The site on eukaryotic translation initiation factor 1 posed a problem of mixed chemistry: nonpolar side chains lay among lysines and acidic residues, spread over helices and adjoining loops. A nanobody was varied against this surface, with each step made from and compared with the best design so far, called the reference. All structures and outcomes were computed, and none was measured experimentally.

Target sequence: MSAIQNLHSFDPFADASKGDDLLPAGTEDYIHIRIQQRNGRKTLTTVQGIADDYDKKKLVKAFKKKFACNGTVIEHPEYGEVIQLQGDQRKNICQFLVEIGLAKDDQLKVHGF

Starting nanobody: QVQLVESGGGLVQAGGSLRLSCAASGRTYNTVQMGWFRQAQGKEREFVATIWEFGPRTYYTNSVKGRFTISRDDATNTVYLQMNSLKPEDTAIYYCAAKTTLGGRGGMVESEYNYWGQGTQVTVSS

Numbering ran sequentially along each chain and followed no antibody scheme. Residues belong to the nanobody unless assigned to the target.

The first step combined V32F and F54M. Val32 in CDR1 had rested against target Ile100, while Phe54 in CDR2 had contacted target Lys58, Leu59 and Ala62 and shared a backbone hydrogen bond with target Asp55. After these substitutions, predicted affinity was lower. No reliable pose emerged, so crowding at position 32 and loss of the ring at 54 both remained possible causes.

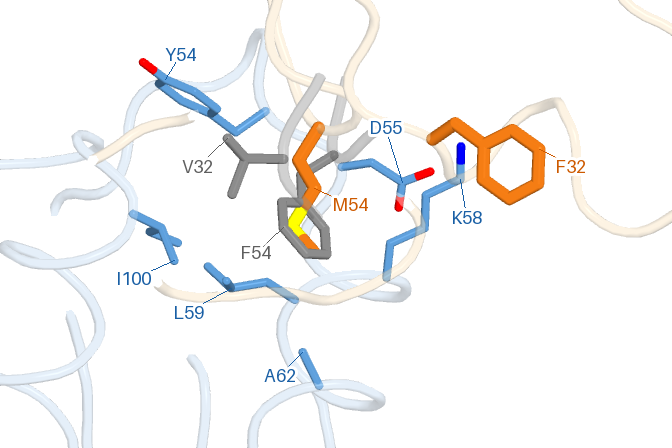
F54M and V32F, with old side chains in gray and new in orange, near target Lys58, Leu59, Ala62 and Ile100 in blue. Here and below, any dashes link polar atoms that lie close in one sampled model; some don't hold up in repeat predictions, and the text doesn't count them.

Next came Y29F, N30R, V32T and P56E. Tyr29 had lain against target Ala62 and Lys66, Asn30 had hydrogen-bonded to that lysine, Val32 had met target Ile100, and Pro56 had grazed target Asp53. The set seemed to hurt modeled binding. The binder's placement became uncertain, perhaps because both new charges approached like charges.

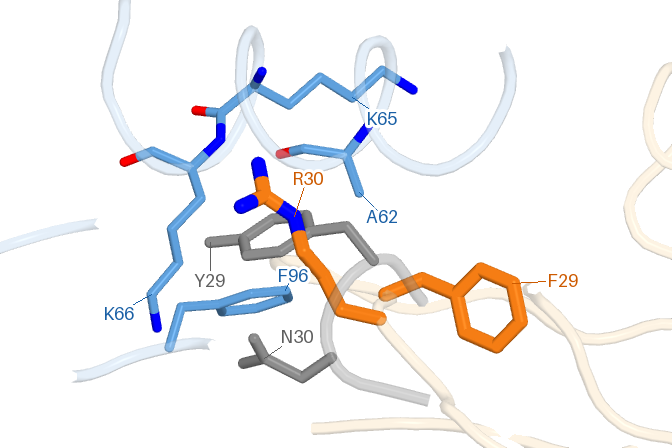
N30R and Y29F, overlaid on the earlier pose, near target Ala62, Lys66 and Phe96.

Y29H and F54N replaced two aromatic residues that both touched target Ala62. When they were modeled, the complex was destabilized. No dependable arrangement was found; the more polar side chains plausibly covered the helix less well.

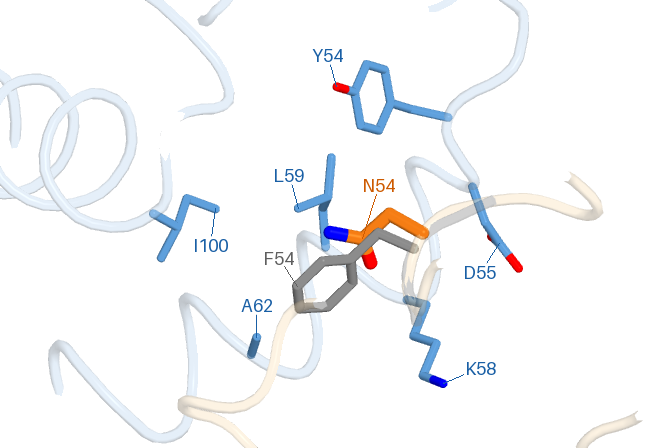
F54N, overlaid on the earlier pose, near target Lys58, Leu59 and Ala62.

R105S removed a CDR3 arginine that had no lasting target contact. Predicted binding stayed about where it was. Serine likewise found no partner, Asn30 lost its hydrogen bond to target Lys66, and the starting design remained the reference.

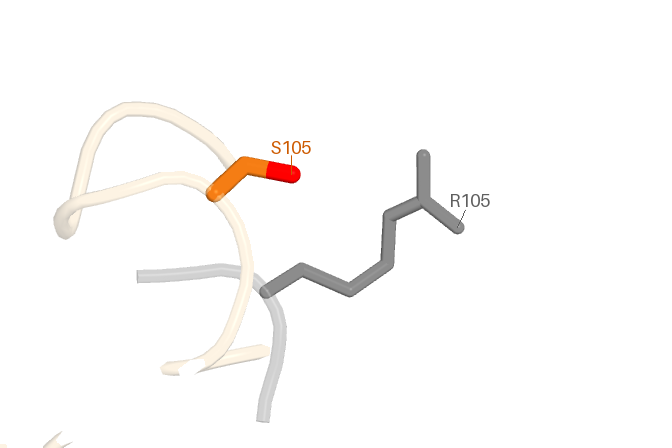
R105S, with no target residue near enough to draw.

Y29D, W52V, F54D and G55H followed. Tyr29 and Phe54 had covered the helix around target Ala62, Trp52 had met target Tyr54, and Gly55 had brushed target Asp53 and Asp55. Afterward, computed affinity was lower. The pose was unresolved, but placing a carboxylate at position 54, between nonpolar and acidic target residues, was a likely liability.

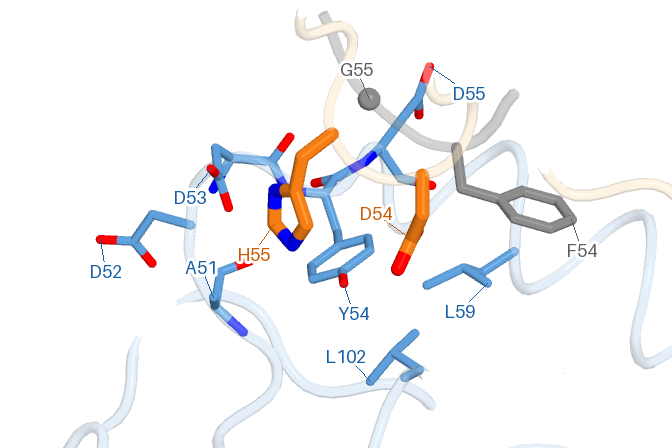
F54D and G55H, overlaid on the earlier pose, near target Asp53, Tyr54 and Asp55.

G106R altered a CDR3 glycine with no steady partner on the target. The substitution seemed to do little to predicted binding. The arginine formed no persistent contact either, and the reference was unchanged.

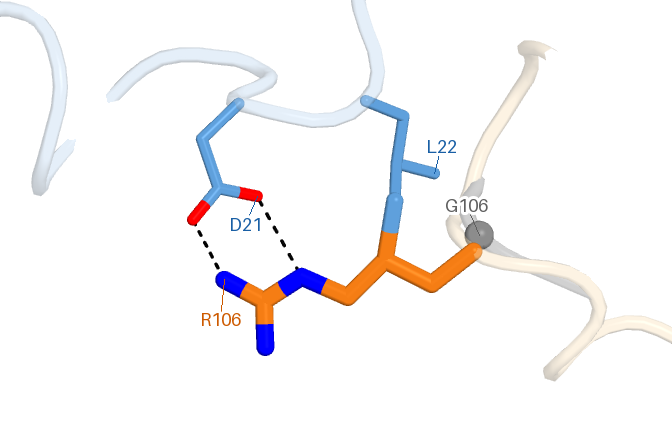
G106R near target Asp21 and Leu22, with the old binder overlaid on the new pose.

The next step joined Y29F, G55R, G104P and R105S. Tyr29 had contacted target Ala62 and Lys66, Gly55 had skimmed target Asp53 and Asp55, and the CDR3 pair had lacked stable contacts. When modeled, the complex was stabilized, and this variant became the reference. Phe29 additionally reached target Lys65, while Arg55 formed a salt bridge with target Asp53 and a hydrogen bond to target Tyr54. That tyrosine now met Phe54 instead of Trp52 and binder Leu102, which also lost contact with target Leu102. Thr101 gained a hydrogen bond to the backbone of target Glu99. Charge pairing with the acidic loop offered a plausible explanation, although no single substitution could be credited.

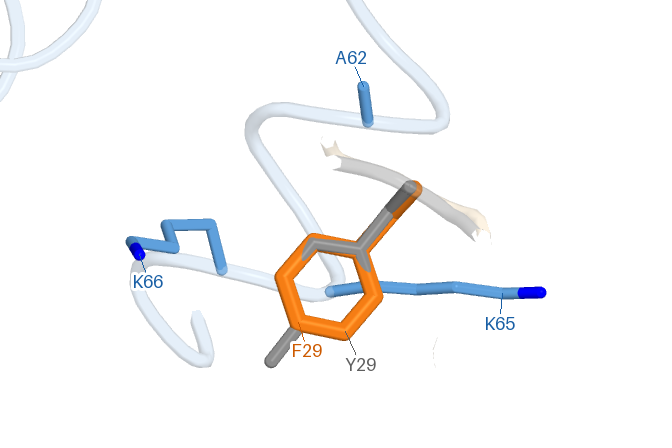
Y29F beside target Ala62, Lys65 and Lys66.

T101A replaced the threonine that bonded to the backbone of target Glu99 and touched target Ile100. Expected binding held roughly level. Alanine kept only the nonpolar contact, suggesting that the hydrogen bond contributed little. The reference retained threonine.

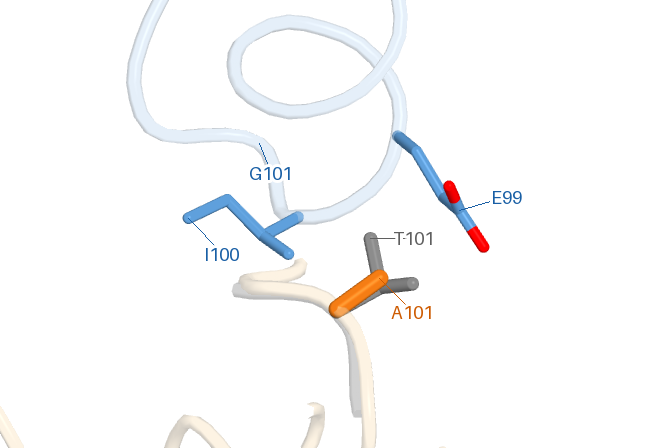
T101A beside target Glu99, Ile100 and Gly101.

T100D changed a residue in glancing contact with target Glu99 and Ile100. After the substitution, predicted affinity was about the same. The pose shifted, but aspartate remained equally peripheral, which may explain the tolerance. It was not carried forward.

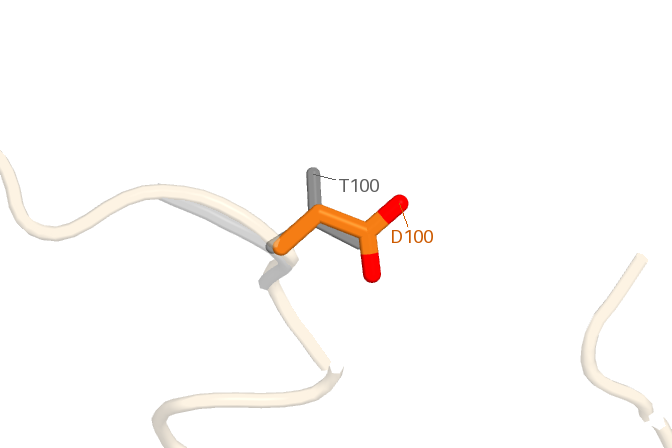
T100D, with the old binder overlaid on the new pose and no target residue in range.

F29Y, V32I, F54R and R55L were made together. The phenylalanines had covered the helix around target Ala62, Val32 had touched target Ile100, and Arg55 had engaged target Asp53 and Tyr54. The combination seemed to hurt computed binding severely. No credible pose remained; exchanging a nonpolar ring for a charge while removing a salt bridge could have been responsible.

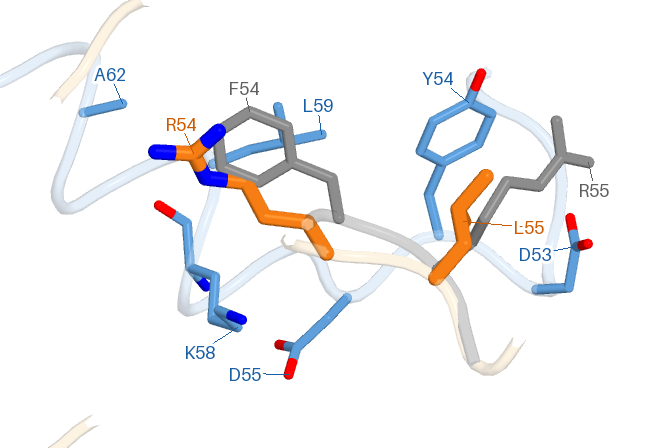
F54R and R55L, overlaid on the earlier pose, near target Asp53, Tyr54 and Lys58.

N30F was then paired with F54R. Asn30 had lightly touched target Lys66, Phe96, Glu99 and Ile100, whereas Phe54 had nestled among target Tyr54, Lys58, Leu59 and Ala62. When the pair was modeled, the complex was greatly destabilized. Its geometry was uncertain. Arginine probably suited that largely nonpolar patch poorly, though N30F could also have contributed.

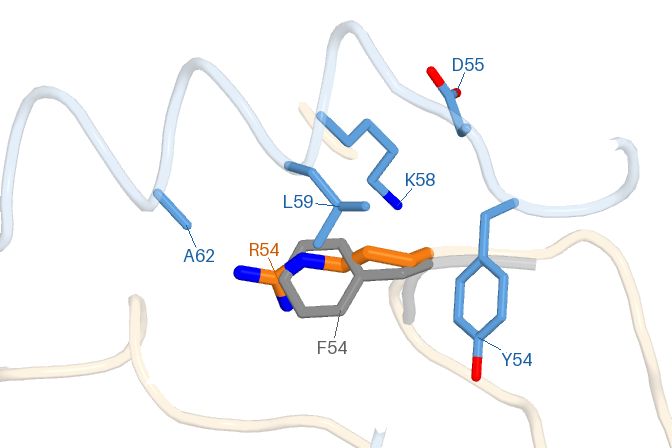
F54R, overlaid on the earlier pose, near target Tyr54, Lys58, Leu59 and Ala62.

E53Y replaced a glutamate that met target Lys58 through packing, a salt bridge and a backbone hydrogen bond. Here, predicted binding got better, and the variant became the reference. Tyrosine preserved the packing and backbone bond, and Asn30 settled against target Phe96. The salt bridge was apparently dispensable, perhaps because framework Asp74 also paired with that lysine.

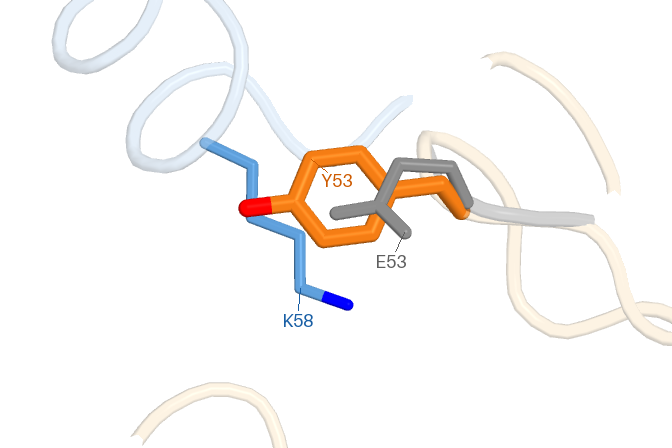
E53Y beside target Lys58, with the old binder overlaid on the new pose.

L102R changed the CDR3 leucine that lay against target Gly101 and shared a backbone hydrogen bond with target Ile100. After this substitution, computed affinity was far lower. The binder could not be placed reliably, suggesting that a long, charged side chain was incompatible with this close backbone approach.

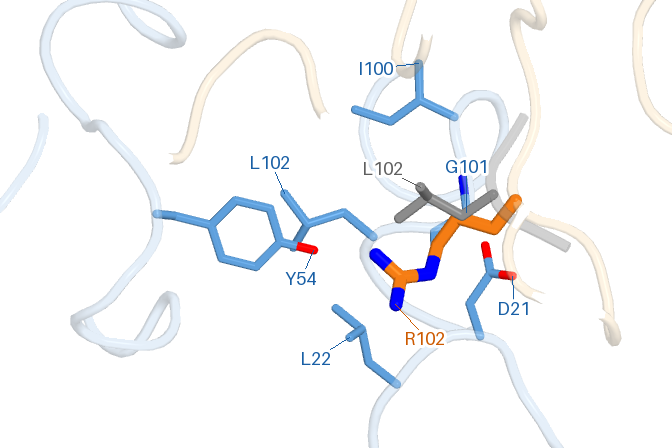
L102R, overlaid on the earlier pose, near target Tyr54, Ile100, Gly101 and Leu102.

T101R and G106R came next. Thr101 had contacted target Glu99 and Ile100, while Gly106 had no regular partner. The pair seemed to help predicted binding and entered the reference. Arg101 hydrogen-bonded to the backbones of target Val98 and Glu99 and still touched target Ile100. Arg106 remained unengaged and had been neutral alone in an earlier background, so the gain probably came from Arg101, whose guanidinium could suit carbonyls at a helix end.

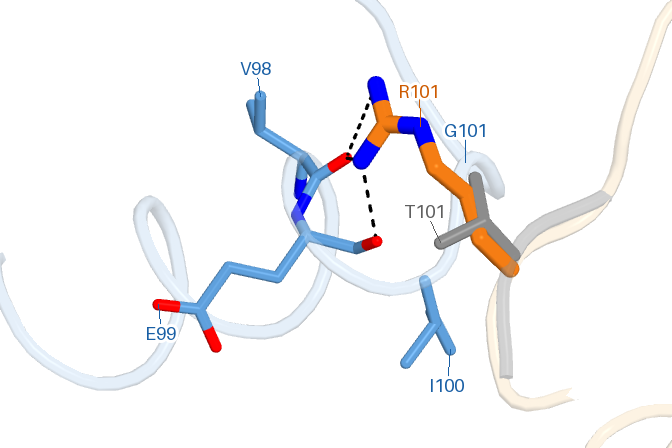
T101R beside target Val98, Glu99, Ile100 and Gly101.

V32Y enlarged the residue resting on target Ile100. When it was modeled, the complex was strongly destabilized. Tyrosine made no lasting contact, the pose moved, and Phe29 and Asn30 lost their respective contacts with target Lys66 and Phe96. The space seemed too small for a ring, consistent with the earlier variant containing V32F.

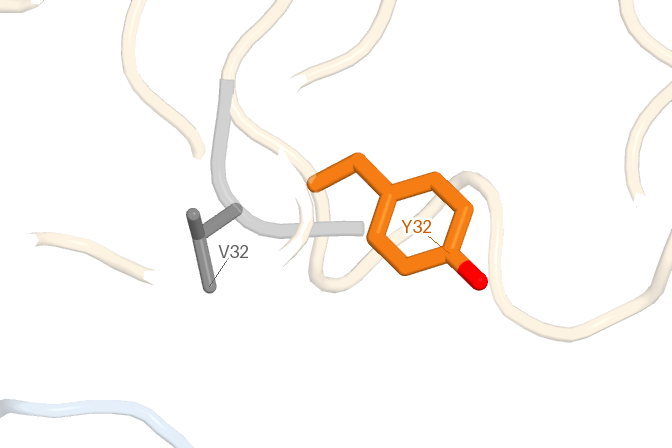
V32Y, with the old binder overlaid on the new pose and no target residue in range.

T31L and Y53M replaced a threonine without steady target contact and the tyrosine lying against target Lys58. With this pair, expected binding improved, and both were carried forward. Leu31 found no partner, Met53 kept only the backbone hydrogen bond, and Asp74 came near the like charge of target Asp55. These contacts did not explain the gain.

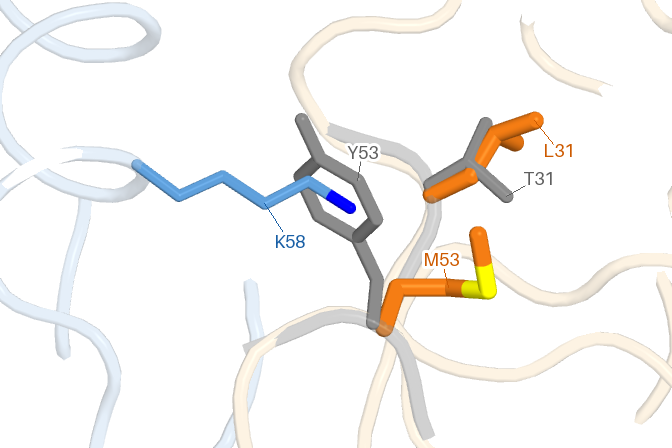
Y53M and T31L, shown with target Lys58.

R101I and L102P altered the CDR3 residues that hydrogen-bonded to the target backbone from Val98 to Ile100. The substitutions seemed to hurt modeled binding badly. No trustworthy pose resulted. Isoleucine lacks a side-chain donor and proline lacks a backbone amide hydrogen, so both could have disrupted those bonds.

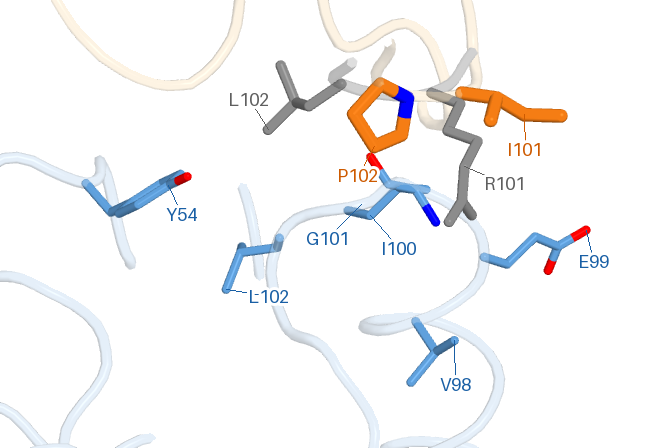
L102P and R101I, overlaid on the earlier pose, near target Val98, Glu99, Ile100 and Gly101.

F54D and R57H replaced the ring seated among target Tyr54, Lys58, Leu59 and Ala62 and an arginine paired with target Asp53. Predicted binding became far worse. The pose was again indeterminate; lost nonpolar contact and a more negative CDR2 facing the acidic loop were plausible causes.

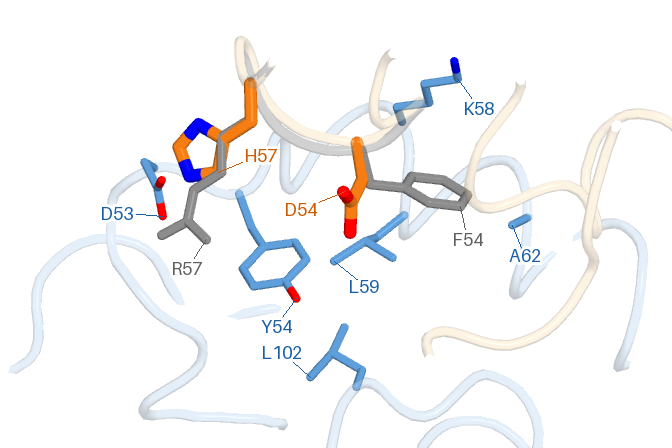
F54D and R57H, overlaid on the earlier pose, near target Asp53, Tyr54, Leu59 and Ala62.

The best design overall was the reference established by T31L and Y53M. Relative to the start, it carried Y29F, T31L, E53M, G55R, T101R, G104P, R105S and G106R, and it was predicted to bind far better, with a confidently modeled interface.

Final sequence: QVQLVESGGGLVQAGGSLRLSCAASGRTFNLVQMGWFRQAQGKEREFVATIWMFRPRTYYTNSVKGRFTISRDDATNTVYLQMNSLKPEDTAIYYCAAKTRLGPSRGMVESEYNYWGQGTQVTVSS

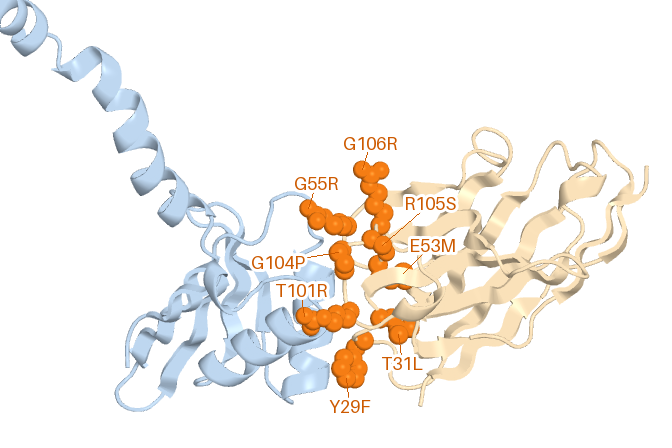
The final complex, with the target in pale blue, the binder in pale orange and side chains differing from the start as orange spheres.

Taken together, the predictions favored aromatic residues at positions 29 and 54 against the target helix spanning Lys58 to Lys66, and arginines at 55 and 57 beside target Asp53. Along the target stretch from Val98 to Gly101, they favored a compact valine at 32, a long hydrogen-bond donor at 101 and leucine at 102. Position 53 kept its backbone bond with glutamate, tyrosine or methionine and needed no negative charge. The clearest things to avoid were a bulky ring at 32 and arginine at 102. Every variant lacking Phe54 was also disfavored, although each carried other substitutions as well.